User: The target is the carboxypeptidase regulatory-like domain-containing protein from Botrimarina mediterranea.

Target sequence: MLRGSNRPPSTQAFFNSLEDFLGMMNIRLFPLTAACSLVAIATLGCSQPDDGKVARVPVQGTLLVKGAPAAGARIVFYPKDDSLKGAGMPTPGGTTEEDGTFQLTSFEPGDGAPVGDYNVTIVWREEIPEGKSLDTFQPKDRLNGRYASAEKSGLEITVPEGGGTLPPIEIP

Starting binder: MSILEELLYRFRDILEKKKQKGTHKSEYERGIKIVDKVMEDPDNKEYREELIKYLEKILELLEFDPYEPRVIRSLLIVLKAMQ

Predicted starting complex, target first:
Amino acid sequence: MLRGSNRPPSTQAFFNSLEDFLGMMNIRLFPLTAACSLVAIATLGCSQPDDGKVARVPVQGTLLVKGAPAAGARIVFYPKDDSLKGAGMPTPGGTTEEDGTFQLTSFEPGDGAPVGDYNVTIVWREEIPEGKSLDTFQPKDRLNGRYASAEKSGLEITVPEGGGTLPPIEIP
Amino acid sequence: MSILEELLYRFRDILEKKKQKGTHKSEYERGIKIVDKVMEDPDNKEYREELIKYLEKILELLEFDPYEPRVIRSLLIVLKAMQ
């Protein structure tokens, strides 16, 4: 029975094609675009140097209230997993931008959150009227405290392995 | 640079970034002016009291990412110790 190099492509041909494809991408085009190659070093999952703290993944999302971006809302992720509670463990949080987007912070700006399941809270205060200050105006929560308690908010969100962009958080 | 100066710079940077994000802009600009008065004359007790009041109000009534309250509370401790 002949087992020569004529064997139809199977796992061997697949690996050779993949290795050639990767080699061509690395060698043929990228030397001329070395500056663009450095952009691709932007890390997979934004892995952080080991700082002795719990591992985090980058997390961003968007808050919509009645279909519109909610700017200036505070969002907090309270871990459900007991292993993520206690001393030295973060309560990741973020504040929404004008377009309703946010990034989570645990220890350092934008460093994300541990992978896991969370009860999420939202507080979205009124804008301070022109000519007023916190000395003369007390902004109320525009959501009437409905999402202000982790136990009662009803918002359960999973931070997946690798992190990334969450599905929009939509408040009716 | 002193501990107070370091905390004032850090807090001022927080306010500038929050002002640029669009919400509560005039309140953050008011805070920057209060910080700048303390930076110009840290021995002025009225300026320090004004900043203490501002810091307590924003912690109570506005929303912050987790690292921001650490700066604010540290600044409060230092300012109150000077009183």

Model: All structures and outcomes here are model predictions, with no experimental test behind them.

User: The first candidate carries T23N/K57Y. Is predicted binding tighter, looser or the same?

Model: Much looser, as modelled. Binder T23 originally rests against target A71 and G72, and binder K57 against target L134. The candidate has no reliable pose, and this pair cannot show which mutation is responsible.

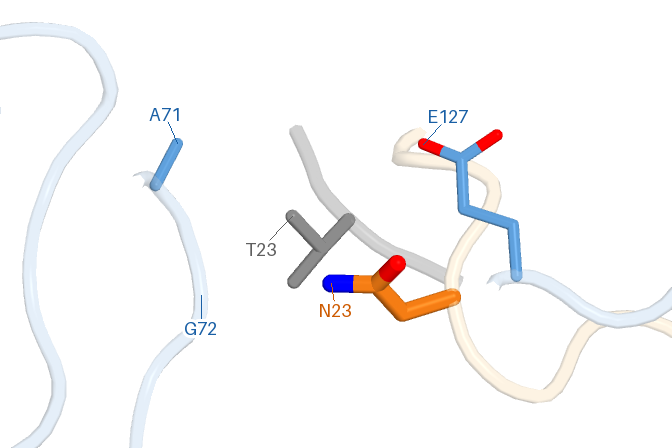
T23N near target A71, G72 and E127, with the old side chain gray, the new orange and target residues blue. Here and below, any dashes link polar atoms that lie close in one sampled model; the discussion ignores those that don't recur across predictions.

User: True or false: K57E/E63K weakens predicted binding.

Model: True, it is predicted to be far weaker, with no dependable pose. Binder E63 normally forms a salt bridge with target R125 and lies against R74 and V123. Lysine beside those arginines could be repelled, though the charge reversal at binder 57 may also contribute.

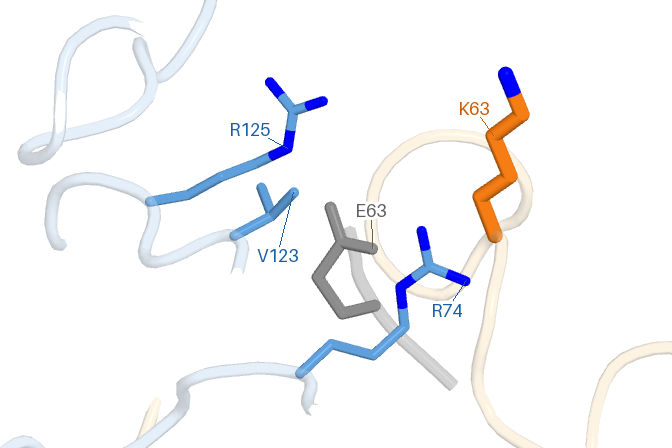
E63K overlaid on the earlier pose, with target R74, V123 and R125.

User: Does K21Y reduce the predicted affinity?

Model: Yes, it lowers the computed affinity. Binder K21, in the first helix, forms a salt bridge with target E97. Tyrosine touches target T95 and E97 but has no positive charge, which probably explains the loss.

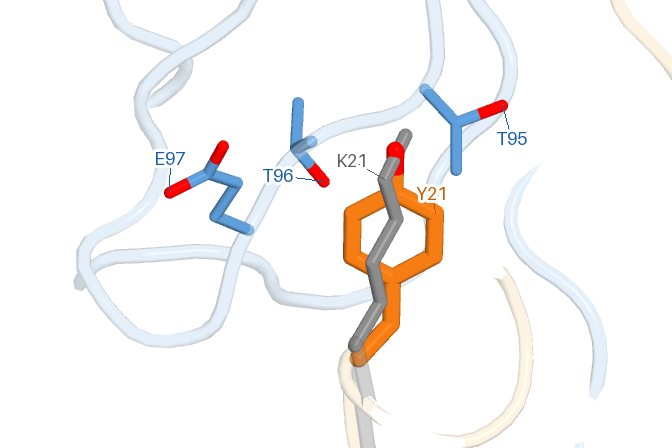
K21Y with target T95, T96 and E97.

User: What is the verdict on E60Q?

Model: Predicted binding is about the same. Glutamate and glutamine alike only graze target R125 from the binder's third helix, so the charge seems to contribute little.

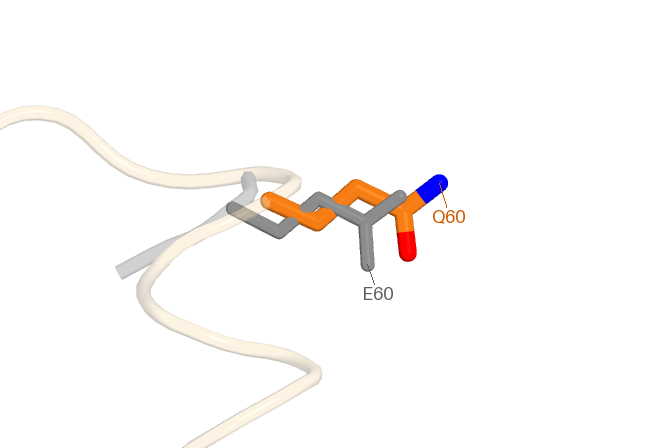
E60Q, with no target residue close enough to draw.

User: True or false: E27L/L61A makes a weaker predicted binder.

Model: True, much weaker in the model, which finds no convincing pose. Binder E27 normally hydrogen-bonds to the backbone of target L134, while binder L61 nestles against target L134, Q138 and P139. Leucine cannot make that side-chain bond and alanine fills less space, so either could be costly.

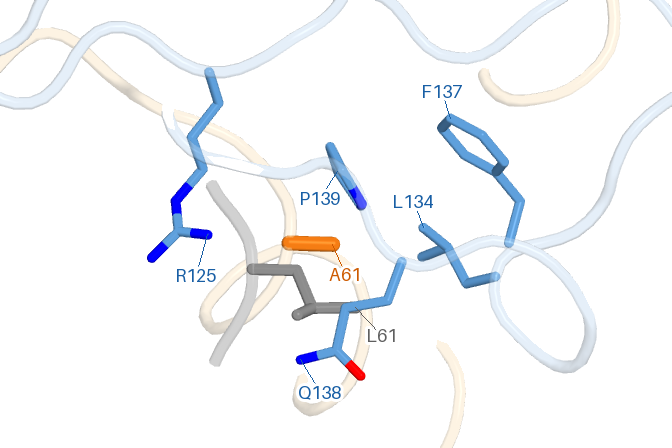
L61A with target R125, L134, Q138 and P139.

User: Does E63D/D65L lower the expected affinity?

Model: Yes, the predicted affinity falls. Binder D63 keeps the salt bridge to target R125, but L65 gives up aspartate's hydrogen bonds to target T95 and lies against G93 and G94. The pose shifts and binder Y67 leaves target P109. Neither mutation can be blamed alone.

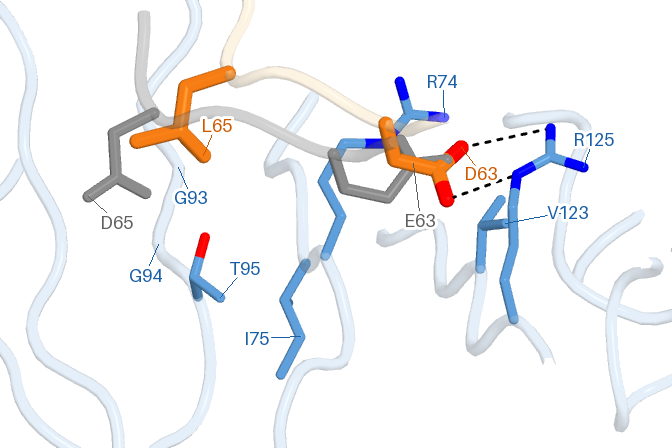
E63D/D65L with target R74, G93, G94, T95 and R125.

User: Tighter, looser or the same for E27S?

Model: Far looser by prediction, and the pose becomes uncertain. From the binder's second helix, E27 stretches along target I128, S133 and L134 to bond with the L134 backbone. Serine is probably too short for either job.

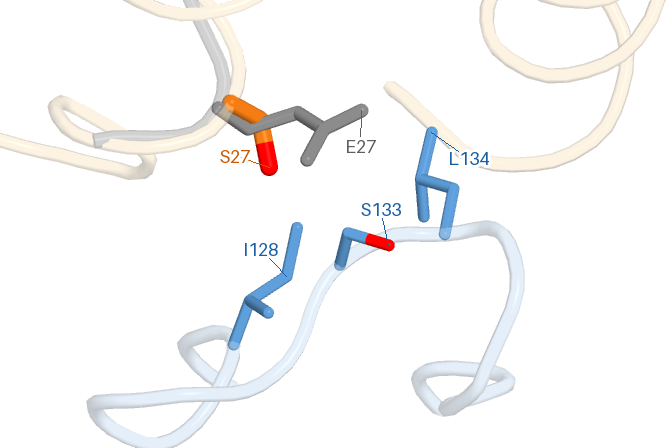
E27S overlaid on the earlier pose, with target I128, S133 and L134.

User: True or false: G22R/D65L weakens modelled binding.

Model: False; predicted binding hardly moves. Binder R22 leans on target E98, which glycine only brushed. In a shifted pose, binder L65 meets target T105 and lacks the bonds to T95. Gains may offset losses, but those bonds appear dispensable here.

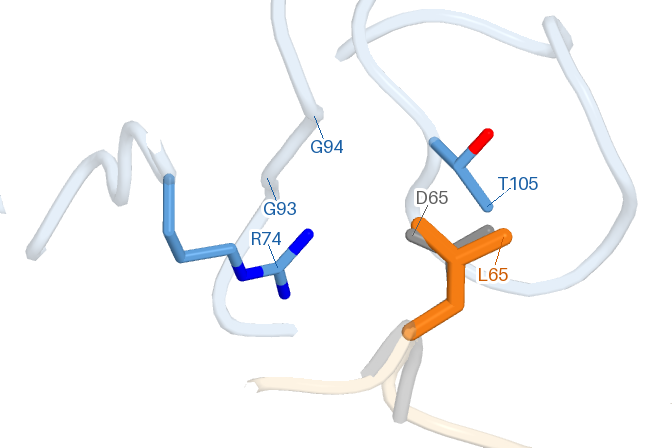
D65L with target R74, G93, G94 and T105.

User: Does K57R/E60I reduce computed affinity?

Model: No, the prediction stays about level. Binder R57 keeps the contact with target L134 and adds a salt bridge to D135, while binder I60 now reaches target R125, L134 and P139. However, the pose shifts, and binder L61 loses target Q138, P139 and its backbone bond to R125, perhaps cancelling the gains.

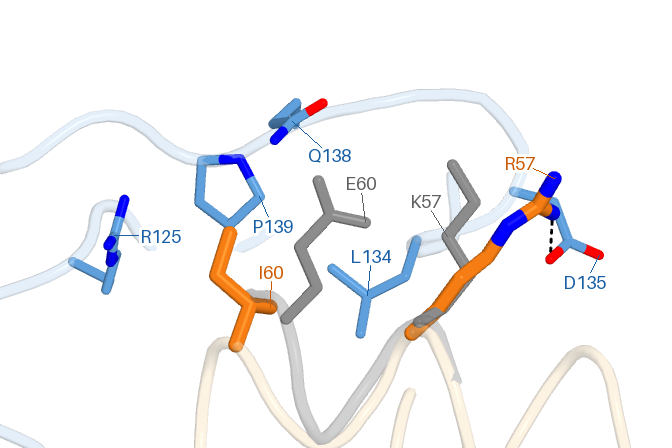
K57R/E60I with target R125, L134, D135 and P139.

User: What is the verdict on K57Y alone?

Model: Much looser predicted binding, with no trustworthy pose. This mutation could therefore account for the first candidate's result, leaving T23N unresolved. The site beside target L134 and D135 seems to suit a flexible, positive side chain better than a bulky ring.

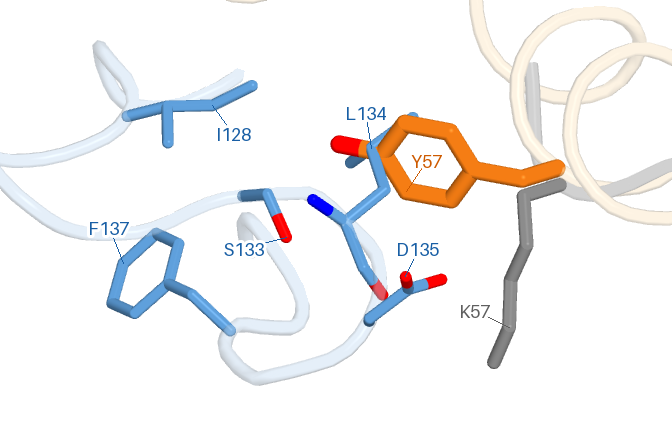
K57Y overlaid on the earlier pose, with target S133, L134 and D135.

User: True or false: K53E/E60D weakens predicted binding.

Model: False; it is modelled as roughly unchanged. Binder 53 loses its salt bridge to target D135, binder 60 still only skims target R125, and binder K21 gains a hydrogen bond to target T95. The lost bridge looks optional, perhaps because binder R30 also pairs with D135.

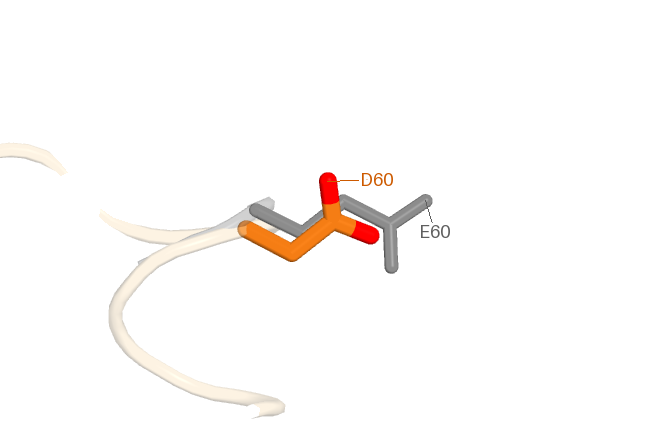
E60D, with no target residue near enough to show.

User: Does H24Q/P66F reduce predicted affinity?

Model: No, it raises the computed affinity, and this becomes the best design so far. Binder Q24 keeps histidine's contacts with target E127, touches I128, and adds hydrogen bonds to the E126 and I128 backbone. Binder 66 moves from target G93 and T105 to S106, and binder D65 loses its bonds to target T95. Both mutations carry forward, their separate effects unknown.

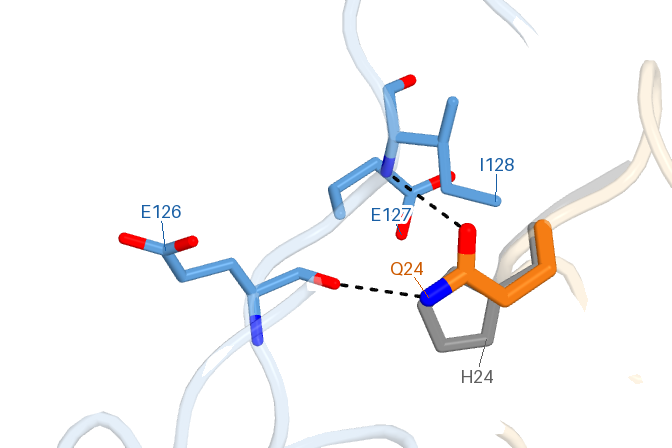
H24Q with target E126, E127 and I128.

User: On that design, is G22D/I58T tighter, looser or the same?

Model: Far looser in the prediction, without a settled pose. Binder I58 normally touches target L134, and threonine offers less hydrophobic surface. Aspartate at binder 22 also brings negative charge near target E98 and E127. Either could matter.

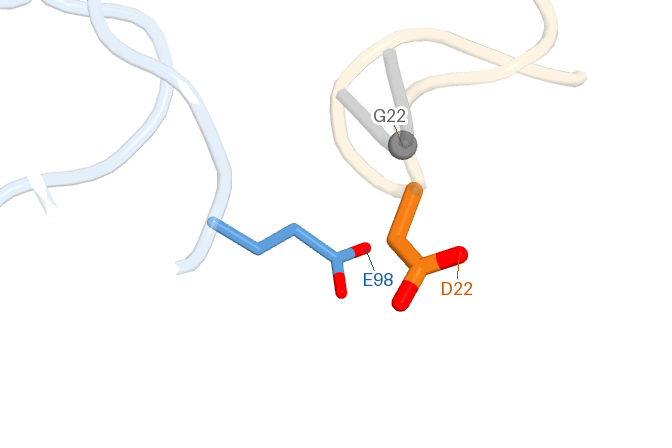
G22D overlaid on the earlier pose, with target E98.

User: True or false: E27V/F64M makes a weaker predicted binder.

Model: True, it is modelled as weaker. Binder V27 still touches target I128 and L134 but loses the hydrogen bond to L134. Binder M64 lies against target R74, without the backbone bond F64 made there. The pose shifts, and binder R30 and K53 both lose target D135. The mutations' shares cannot be separated.

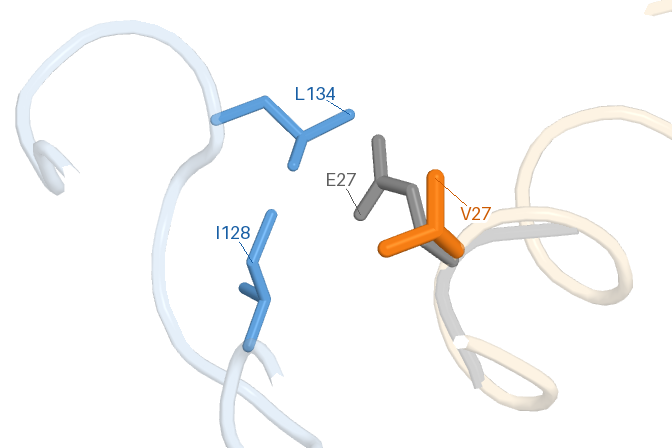
E27V with target I128 and L134.

User: Does K21R/D65N reduce expected affinity?

Model: Yes, predicted affinity drops. Binder R21 preserves the salt bridge to target E97. In the best design so far, binder D65 pairs with target R74, which neutral asparagine only brushes. That loss may contribute, but both mutations come together and the pose shifts.

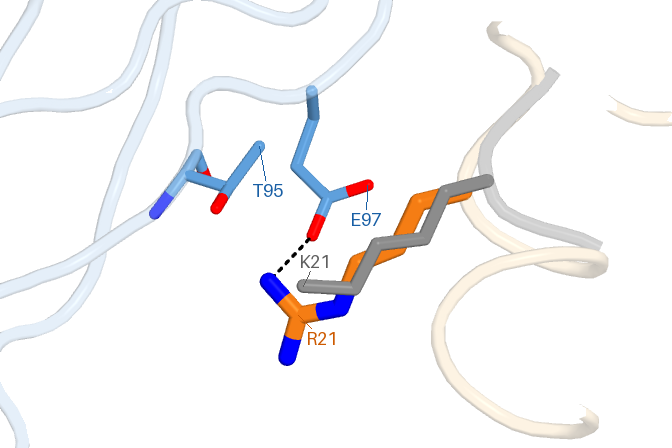
K21R with target T95 and E97.

User: What is the verdict on R30M?

Model: Much looser computed binding, with no reliable pose. Binder R30, in the second helix, rests on target S133 and forms a salt bridge with D135. Methionine is long but uncharged, suggesting that the positive tip matters.

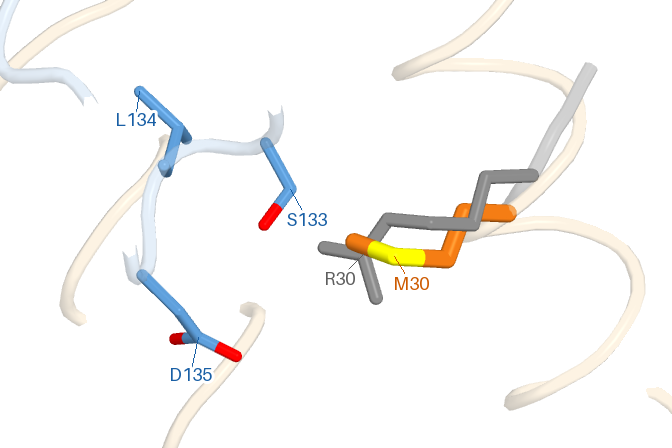
R30M with target S133, L134 and D135.

User: True or false: F66P weakens predicted binding.

Model: False, it is predicted to bind far more strongly and becomes the best design so far. The restored proline trades target S106 for G93 and T105. Binder D65 gives up target R74 and regains its hydrogen bonds to T95, which binder K21 also bonds to. Proline's rigidity probably shapes the loop to fit this strand.

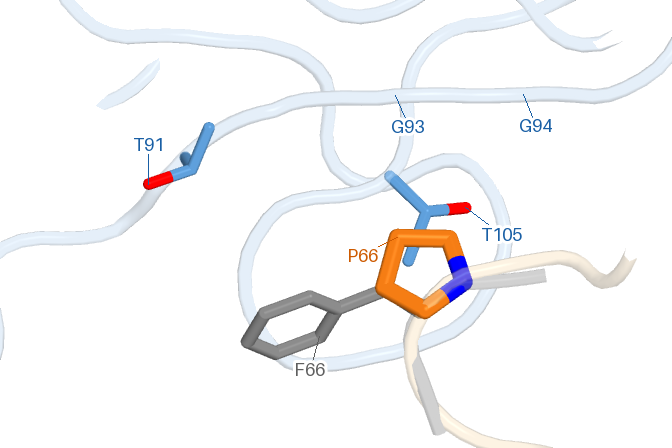
F66P with target T91, G93, G94 and T105.

User: Which design is best overall?

Model: This last one: MSILEELLYRFRDILEKKKQKGTQKSEYERGIKIVDKVMEDPDNKEYREELIKYLEKILELLEFDPYEPRVIRSLLIVLKAMQ

It differs from the start only by H24Q, yet has much stronger predicted binding and a confidently modelled interface. The credit thus goes to glutamine, probably through its bonds to the target backbone, with P66F having masked part of the benefit.

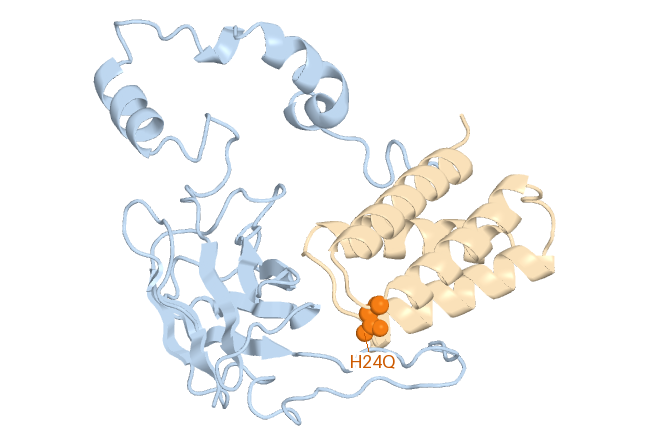
The final complex, with the target pale blue, the binder pale orange and the mutated side chain as orange spheres.

User: What does this target want from a binder?

Model: The predictions favor polar side chains that reach the backbone of its E126 to D135 loop: glutamine at binder 24 and glutamate at 27. They also favor arginine at binder 30 for target D135, and lysine or arginine at 57 beside target L134. Hydrophobic binder I58 and L61 touch L134 too and look worth keeping, though each is changed only in a pair.

Elsewhere, they favor a positive residue at binder 21 for target E97, an acid at 63 for target R125, and proline at 66 against target G93 and T105. Binder D65 bonds usefully to target T95 but is sometimes replaceable, while binder 53 and 60 appear tolerant.

The predictions argue against aromatic rings at binder 21, 57 and 66, short or nonpolar replacements at 27, and losing the charge at 30.